User: The target is a polymerase nucleotidyl transferase domain-containing protein from unclassified Candidatus Saccharibacteria.

Target sequence: MKAIIELQNRLQKQAKELLDTTPVLVLLGKLGQVTQTGSSTTGLMVYPDIDFAVQTIKPNVQDAINLVPVIFAKLSATSCKVADFRTDSNEGTSYFIGFEFPYNGKSWQISATVGKPGPITTNPPALSNWLKNMSEQQRETILELKKELINSKRYAGAKSQPPYTFRSVHLYEAVLQGGSKTIHDIESYFGTN

Starting minibinder: MPYIYLSGDGKLEAELFLKKKKFNLRLFYNGELEKEIIEDVTPEEAAKIMKEFLEEVEKIEKK

This is the structural model for those sequences.
Amino acid sequence: MKAIIELQNRLQKQAKELLDTTPVLVLLGKLGQVTQTGSSTTGLMVYPDIDFAVQTIKPNVQDAINLVPVIFAKLSATSCKVADFRTDSNEGTSYFIGFEFPYNGKSWQISATVGKPGPITTNPPALSNWLKNMSEQQRETILELKKELINSKRYAGAKSQPPYTFRSVHLYEAVLQGGSKTIHDIESYFGTN
Amino acid sequence: MPYIYLSGDGKLEAELFLKKKKFNLRLFYNGELEKEIIEDVTPEEAAKIMKEFLEEVEKIEKK
């Protein structure tokens, strides 16, 4: 089977072991109710990262700041980022904490968005149906293109701007709905000429 | 790649980052770098500095 599938399967196993054997879930649990999200829940991993949504009635970025020294001490973390998503008219209705630490010979990246309770959706409503109907070849295509986009620094987050930068939902739509097989196909799917 | 996405959305951002065996701290306000400390802060010192930065911004924004 292709090397990209072997990479996904190995990362998936390592992610499960990481969550079973390290205090990551306990630490994030101090911030609220933890739900695993992202590529580790869809079988589409190409990098050692795990994403979470965390829900609490009163999100307070001070809780994340207080957690920073504990993360470094308990995980031997090498980086941590805290971001407050407050707007000019709001006082911290959601925030982000992410950290990186060594595990099993790799640097693993943990990311959590912390907000009030509610539906956890960062994907189009059809995502479950796309994934249910995804062929093995489409899955391999998604994994290869995702790795290529990340390596070329064209894989961005909420501020992604097709056809220049992309995030997961753009990639999934271009391949699963649009039949894209290459980066050029994705660019054409979202761009013009 | 430490954090695939957190550019531009945060009102306040703080990054504590190990470089050459020393921790660097960067503080951002509205996406602009406001302060950088490259003189090896501990994670505990970094958290204190992050709290002080948050408090200072809250005073400004309360008008």
């Amino acid at each position: 089977m292709k090397a990209i599938i072997e990479l996904q399967n190995r990362l998936q196993k390592q992610a499960k072991e990481l969550l079973d054997t390290t205090p990551v879930l306990v630490l994030l649990g101090k911030l609220g109710q933890v739900t695993q999200t992202g590529s580790s829940t869809t079988g589409l991993m190409v990098y050692p990262d795990i994403d979470f949504a965390v829900q609490t009635i009163k999100p307070n970025v001070q809780d994340a700041i207080n957690l920073v020294p504990v993360i470094f001490a308990k995980l031997s973390a090498t980086s941590c980022k805290v971001a407050d998503f407050r707007t000019d008219s709001n006082e911290g209705t959601s925030y982000f904490i992410g950290f990186e630490f060594p595990y099993n010979g790799k640097s693993w990246q943990i990311s959590a968005t912390v907000g009030k309770p509610g539906p956890i959706t960062t994907n189009p409503p059809a995502l479950s149906n796309w994934l249910k109907n995804m062929s093995e070849q489409q899955r391999e295509t998604i994994l290869e293109l995702k790795k290529e986009l990340i390596n070329s620094k064209r894989y961005a987050g909420a501020k992604s701007q097709p056809p220049y930068t992309f995030r997961s939902v753009h990639l999934y739509e271009a391949v699963l709905q649009g039949g894209s097989k290459t980066i050029h196909d994705i660019e054409s799917y979202f761009g013009t000429n | 790649m430490p954090y695939i996405y957190l550019s531009g959305d945060g009102k306040l951002e703080a990054e504590l980052f190990l470089k050459k065996k020393k921790f660097n701290l960067r503080l951002f306000y509205n996406g602009e770098l406001e302060k950088e400390i490259i003189e090896d802060v501990t994670p505990e010192e970094a958290a204190k500095i992050m709290k002080e930065f948050l408090e200072e911004v809250e005073k400004i924004e309360k008008k």

Reply: All structures and outcomes here are computed predictions, and none comes from an experiment.

User: The first step swaps L12H in the binder's first strand. What happens?

Reply: Predicted affinity is much lower, so the starting design remains the baseline. His12 keeps Leu12's backbone hydrogen bond with the target's Asp84. In the binder's helix, Lys51 loses its contacts with target Ile65 and Asn66, though Leu54 gains Ile65. These changes do not clearly explain so large a drop.

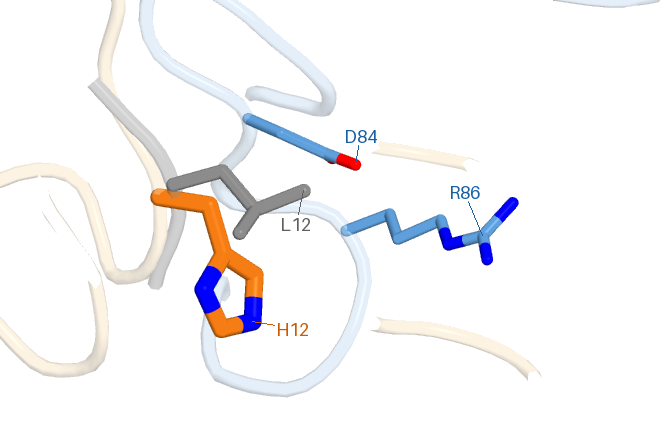
L12H beside target Asp84 and Arg86, with the old side chain gray, the new one orange and target residues blue. The close-ups each come from a single predicted structure, whose polar contacts are dashed; a bond that most other predictions lack is treated as absent in the text.

User: What about L16M, L18D and M50L together?

Reply: They give lower predicted affinity and are dropped. The binder sits differently: strand positions 16 and 18 lose their backbone bonds to target Cys80 and Thr78, and their packing against Phe72 and Thr78. In the helix, Leu50 still touches target Ile65. Lost strand pairing is a plausible cause, but no single swap can be blamed.

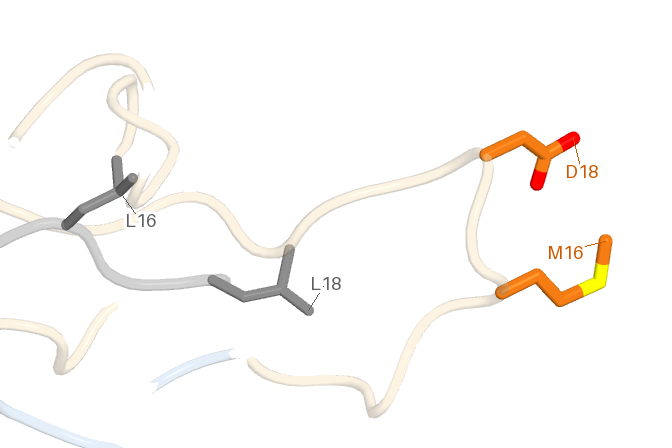
L16M and L18D, with the old binder laid onto the new pose.

User: And L6Y, E15Q and A47W?

Reply: Predicted affinity is far lower, and the baseline stands. The pose shifts, loop position 6 loses target Phe96, and neutral Gln15 cannot keep Glu15's salt bridge to target Lys81. In the helix, Trp47 adds contacts with target Ile65 and Asn66, while binder Lys51 loses both.

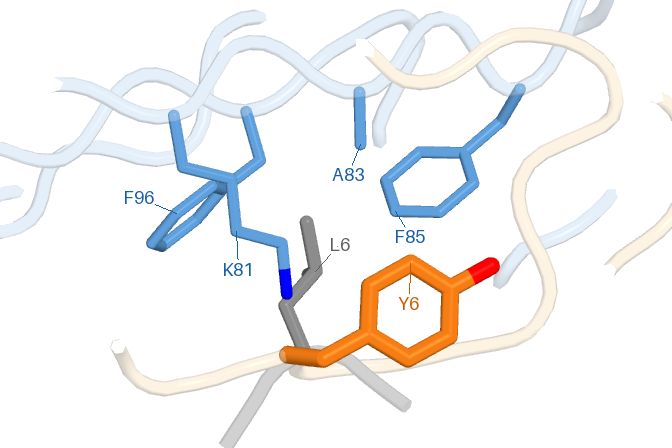
L6Y with target Lys81, Ala83, Phe85 and Phe96.

User: How do E15M and A47L fare?

Reply: This pair also has much lower predicted affinity and is discarded. No reliable binding pose emerges, so the new contacts are unknown. Methionine cannot form the salt bridge to target Lys81, which may matter, but its effect is not separated from that of Leu47.

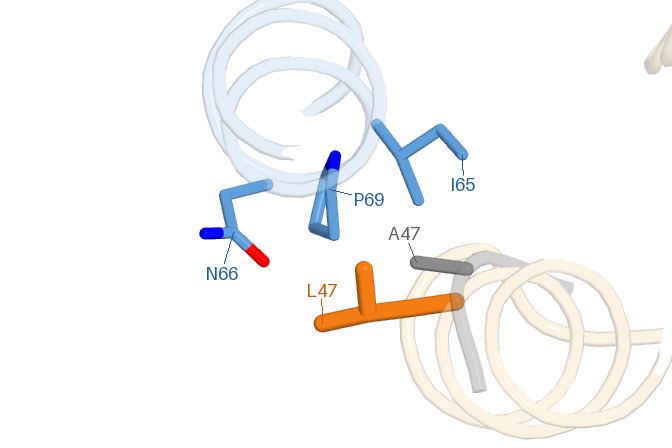
A47L with target Ile65, Asn66 and Pro69.

User: What does A47R do alone?

Reply: It raises predicted affinity and joins the baseline. Ala47 touched only the target's Pro69, whereas Arg47 lies against Ile65, Asn66 and Pro69. Its long, flexible side chain probably covers this helical surface while leaving the charged tip near water. The gain comes despite binder Glu44 losing Pro69 and Lys51 losing Ile65 and Asn66.

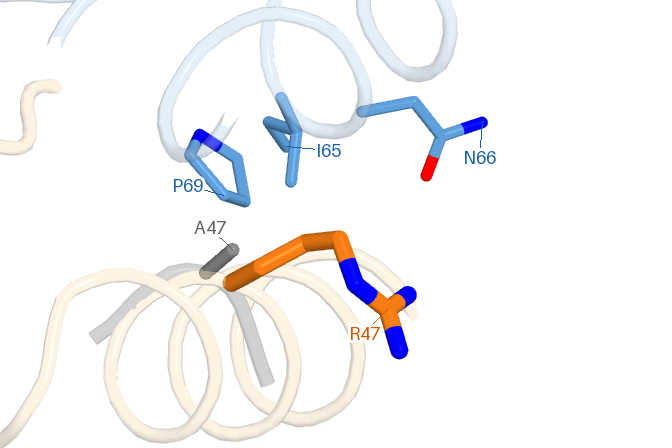
A47R with target Ile65, Asn66 and Pro69.

User: What comes of P2N, D9T and F23T?

Reply: Predicted affinity is lower, so none is kept. In the loops, position 2 has no lasting target contact either way, and position 9 still only grazes target Phe85. The pose shifts, and Thr23, in the second strand, loses the packing Phe23 had against target Phe72. That missing aromatic contact is the likeliest explanation.

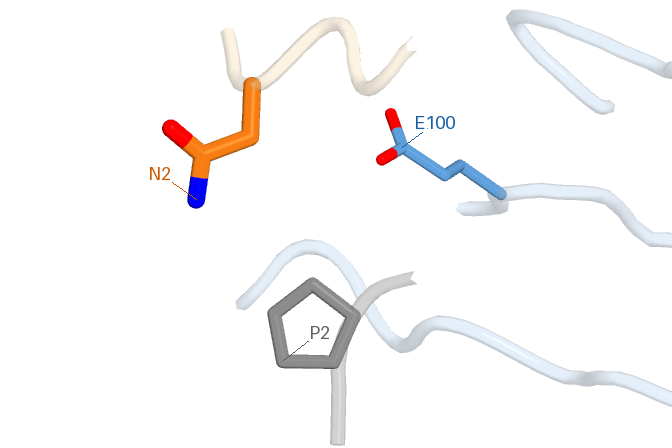
P2N near target Glu100, with the old binder laid onto the new pose.

User: And Y5F with M50F?

Reply: Predicted affinity is about the same, leaving the baseline in place. Loop residue Phe5 keeps target Phe85 and adds Phe96. Phe50 keeps target Ile65 and trades Val68 for Val82. Both sites seem to accept a phenyl ring, with no net benefit from the pair.

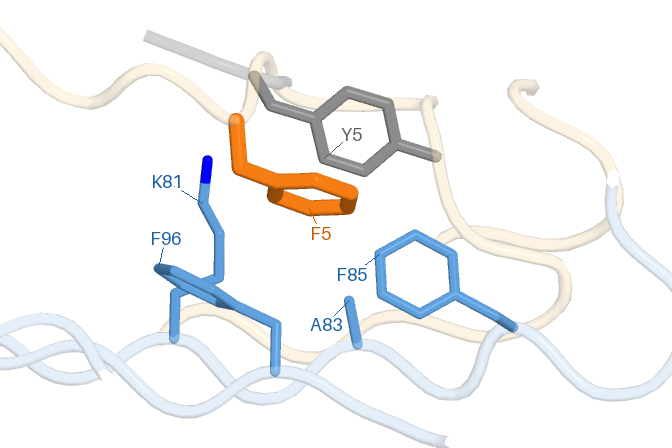
Y5F with target Lys81, Ala83, Phe85 and Phe96.

User: What does E58A do in the binder's helix?

Reply: It lowers predicted affinity, so Glu58 stays. Alanine loses the salt bridge to target Arg86 and makes no lasting contact in its place. Since this is a lone swap, it suggests that Arg86 favors an acidic partner.

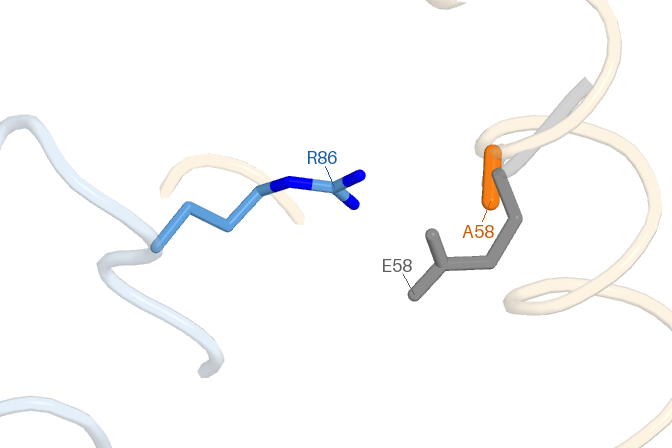
E58A with target Arg86.

User: How about L18Q, R47I and E58L?

Reply: The trio is set aside, with far lower predicted affinity. No dependable pose is found. The swaps replace side chains that met target Thr78, the Ile65 to Pro69 patch and Arg86, so the cost cannot be apportioned.

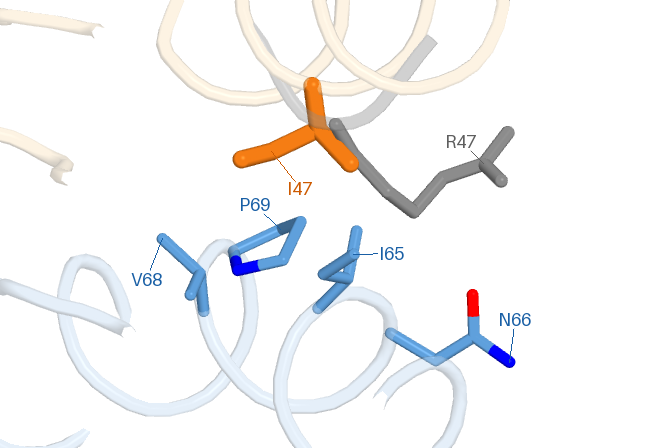
R47I with target Ile65, Asn66, Val68 and Pro69.

User: What follows from I4P, L16F and K51L?

Reply: Predicted affinity is higher, and all three enter the baseline. Loop position 4 gives up its packing on target Ala156. Phe16 keeps the backbone bond to target Cys80 and now meets Phe72 with an aromatic ring. Leu51 retains target Gln62 and adds Ile65, a natural partner for a nonpolar side chain. Binder Arg47 also gains a hydrogen bond to Asn66. Better hydrophobic packing may be responsible, though no swap is isolated.

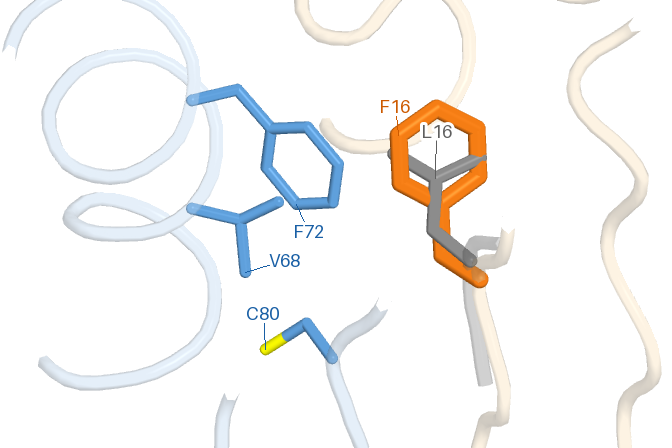
L16F with target Val68, Phe72 and Cys80.

User: What about K11R in the first strand?

Reply: It leaves predicted affinity essentially unchanged and is not adopted. Arg11 keeps the backbone bond to target Asp84 and trades packing on Arg86 for a salt bridge with Asp84. Binder Tyr3 meanwhile loses contacts with target Gly98 and Phe99, perhaps offsetting any benefit.

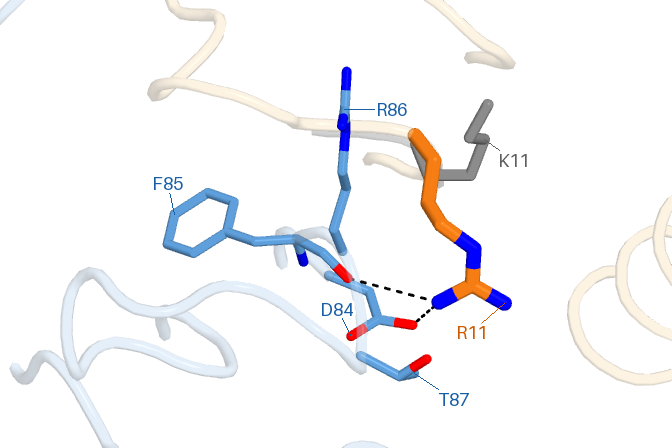
K11R with target Asp84, Phe85, Arg86 and Thr87.

User: And G10Q with E13L?

Reply: Higher predicted affinity makes this the new baseline. Gly10 only brushed the target, while Gln10 gives the loop a side chain to rest on Ala83 and Phe85. On the strand, Leu13 gives up the salt bridge to target Lys81 and touches the surface only lightly. Elsewhere, binder Lys11 gains a salt bridge to Asp84 and Tyr5 reaches Thr113, while Asp9 loses its bridge to Lys159. The added packing may outweigh the lost charge pairs, but the swaps share the credit.

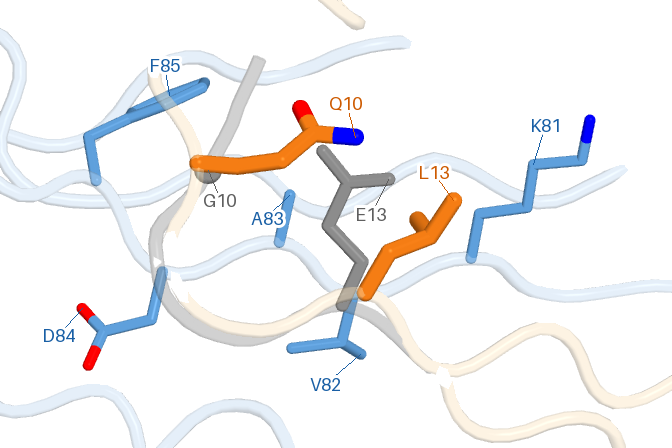
E13L and G10Q with target Lys81, Val82, Ala83, Asp84 and Phe85.

User: What do Y3M and L12A do?

Reply: Predicted affinity hardly moves, and the baseline holds. Loop residue Tyr3 lay against target Lys81, Phe96, Gly98 and Gln109, whereas Met3 has no lasting contact. Ala12 preserves the backbone bond to target Asp84. Since alanine is tolerated here, the earlier drop with histidine may reflect a poor fit of that polar ring more than a need for leucine.

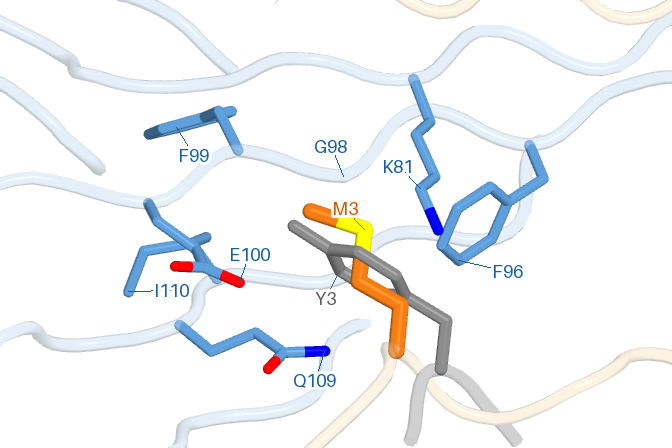
Y3M with target Lys81, Phe96, Gly98, Phe99, Glu100, Gln109 and Ile110.

User: And Y3M by itself?

Reply: Again predicted affinity is about level, and Tyr3 stays. Met3 retains only target Phe96, so the tyrosine's broad contact appears to contribute little that methionine cannot.

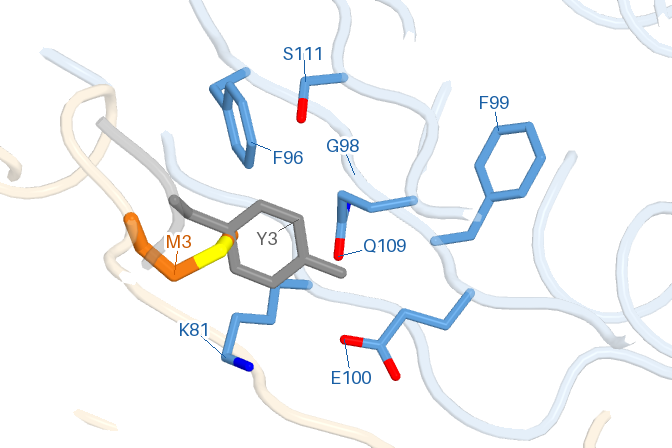
Y3M with target Lys81, Phe96, Gly98, Phe99, Glu100, Gln109 and Ser111.

User: What happens with E61A in the helix?

Reply: Predicted affinity is lower, so the swap is rejected. In this baseline, Glu61 supplies the salt bridge to target Arg86. Binder Glu58 takes it over, apparently without fully compensating. Binder Lys11 also loses its bridge to Asp84, and Tyr5 its contact with Thr113.

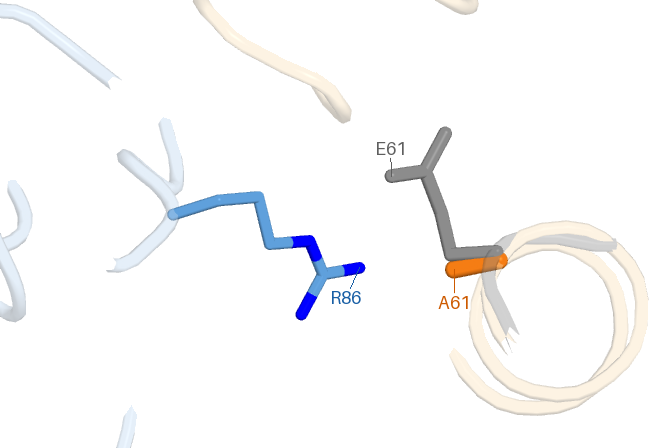
E61A with target Arg86.

User: How about Y3M, L12A and K21G?

Reply: There is no real change in predicted affinity, or any change of baseline. Met3 skims target Lys81, Phe96 and Ser111, and Ala12 keeps its backbone bond to Asp84. Loop position 21 has no lasting target contact with either residue, which fits its apparent tolerance.

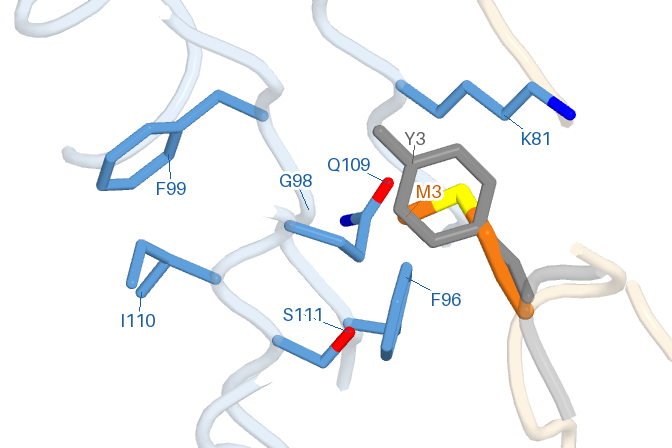
Y3M with target Lys81, Phe96, Gly98, Phe99, Gln109, Ile110 and Ser111.

User: And K11M with E15T?

Reply: These lower predicted affinity and are not kept. Met11 rests on target Phe85 but loses both the backbone bond and the salt bridge to Asp84. Thr15 still touches target Lys81, without the salt bridge. Removing both charges from the strand is probably costly, though their shares are unknown.

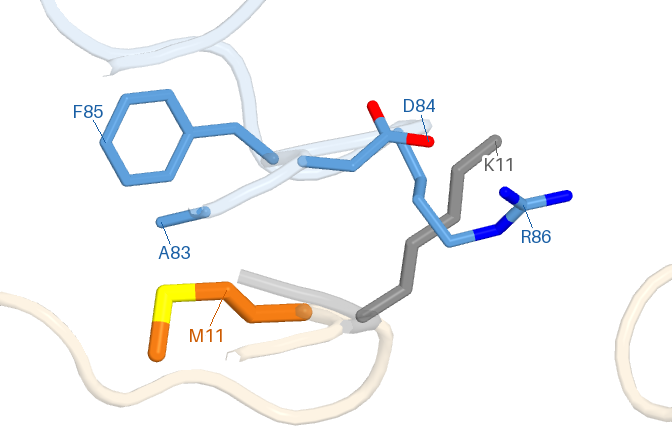
K11M with target Ala83, Asp84, Phe85 and Arg86.

User: Which design is best overall?

Reply: The one carrying I4P, G10Q, E13L, L16F, A47R and K51L. Its predicted affinity is much higher than the starting design's, and its interface is modelled with confidence.

Its sequence: MPYPYLSGDQKLLAEFFLKKKKFNLRLFYNGELEKEIIEDVTPEEARKIMLEFLEEVEKIEKK

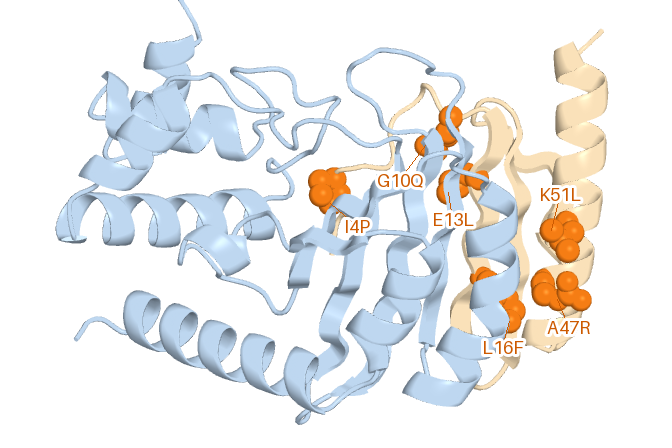
The final complex, with the target pale blue, the binder pale orange and side chains that differ from the start as orange spheres.

User: What does this target want from a binder?

Reply: The predictions favor a strand that pairs, through binder positions 11, 12, 14, 16 and 18, with the backbone of target Asp84, Val82, Cys80 and Thr78. They favor complementary charges around it: a basic residue at 11 for Asp84, glutamate at 15 for Lys81, and glutamates at 58 and 61 near Arg86.

The best design also sets Phe16 and Phe23 against target Phe72, Gln10 against Ala83 and Phe85, and nonpolar residues at 50, 51 and 54 against Ile65. Arginine at 47, spanning Ile65, Asn66 and Pro69, is the one gain shown by a lone swap. Positions 3 and 21 appear tolerant.

The predictions argue against histidine at 12 and against removing either glutamate near Arg86. With less certainty, since these swaps came in groups, they also disfavor neutral residues at 15, polar ones at 18 or 23, and tryptophan, leucine or isoleucine at 47.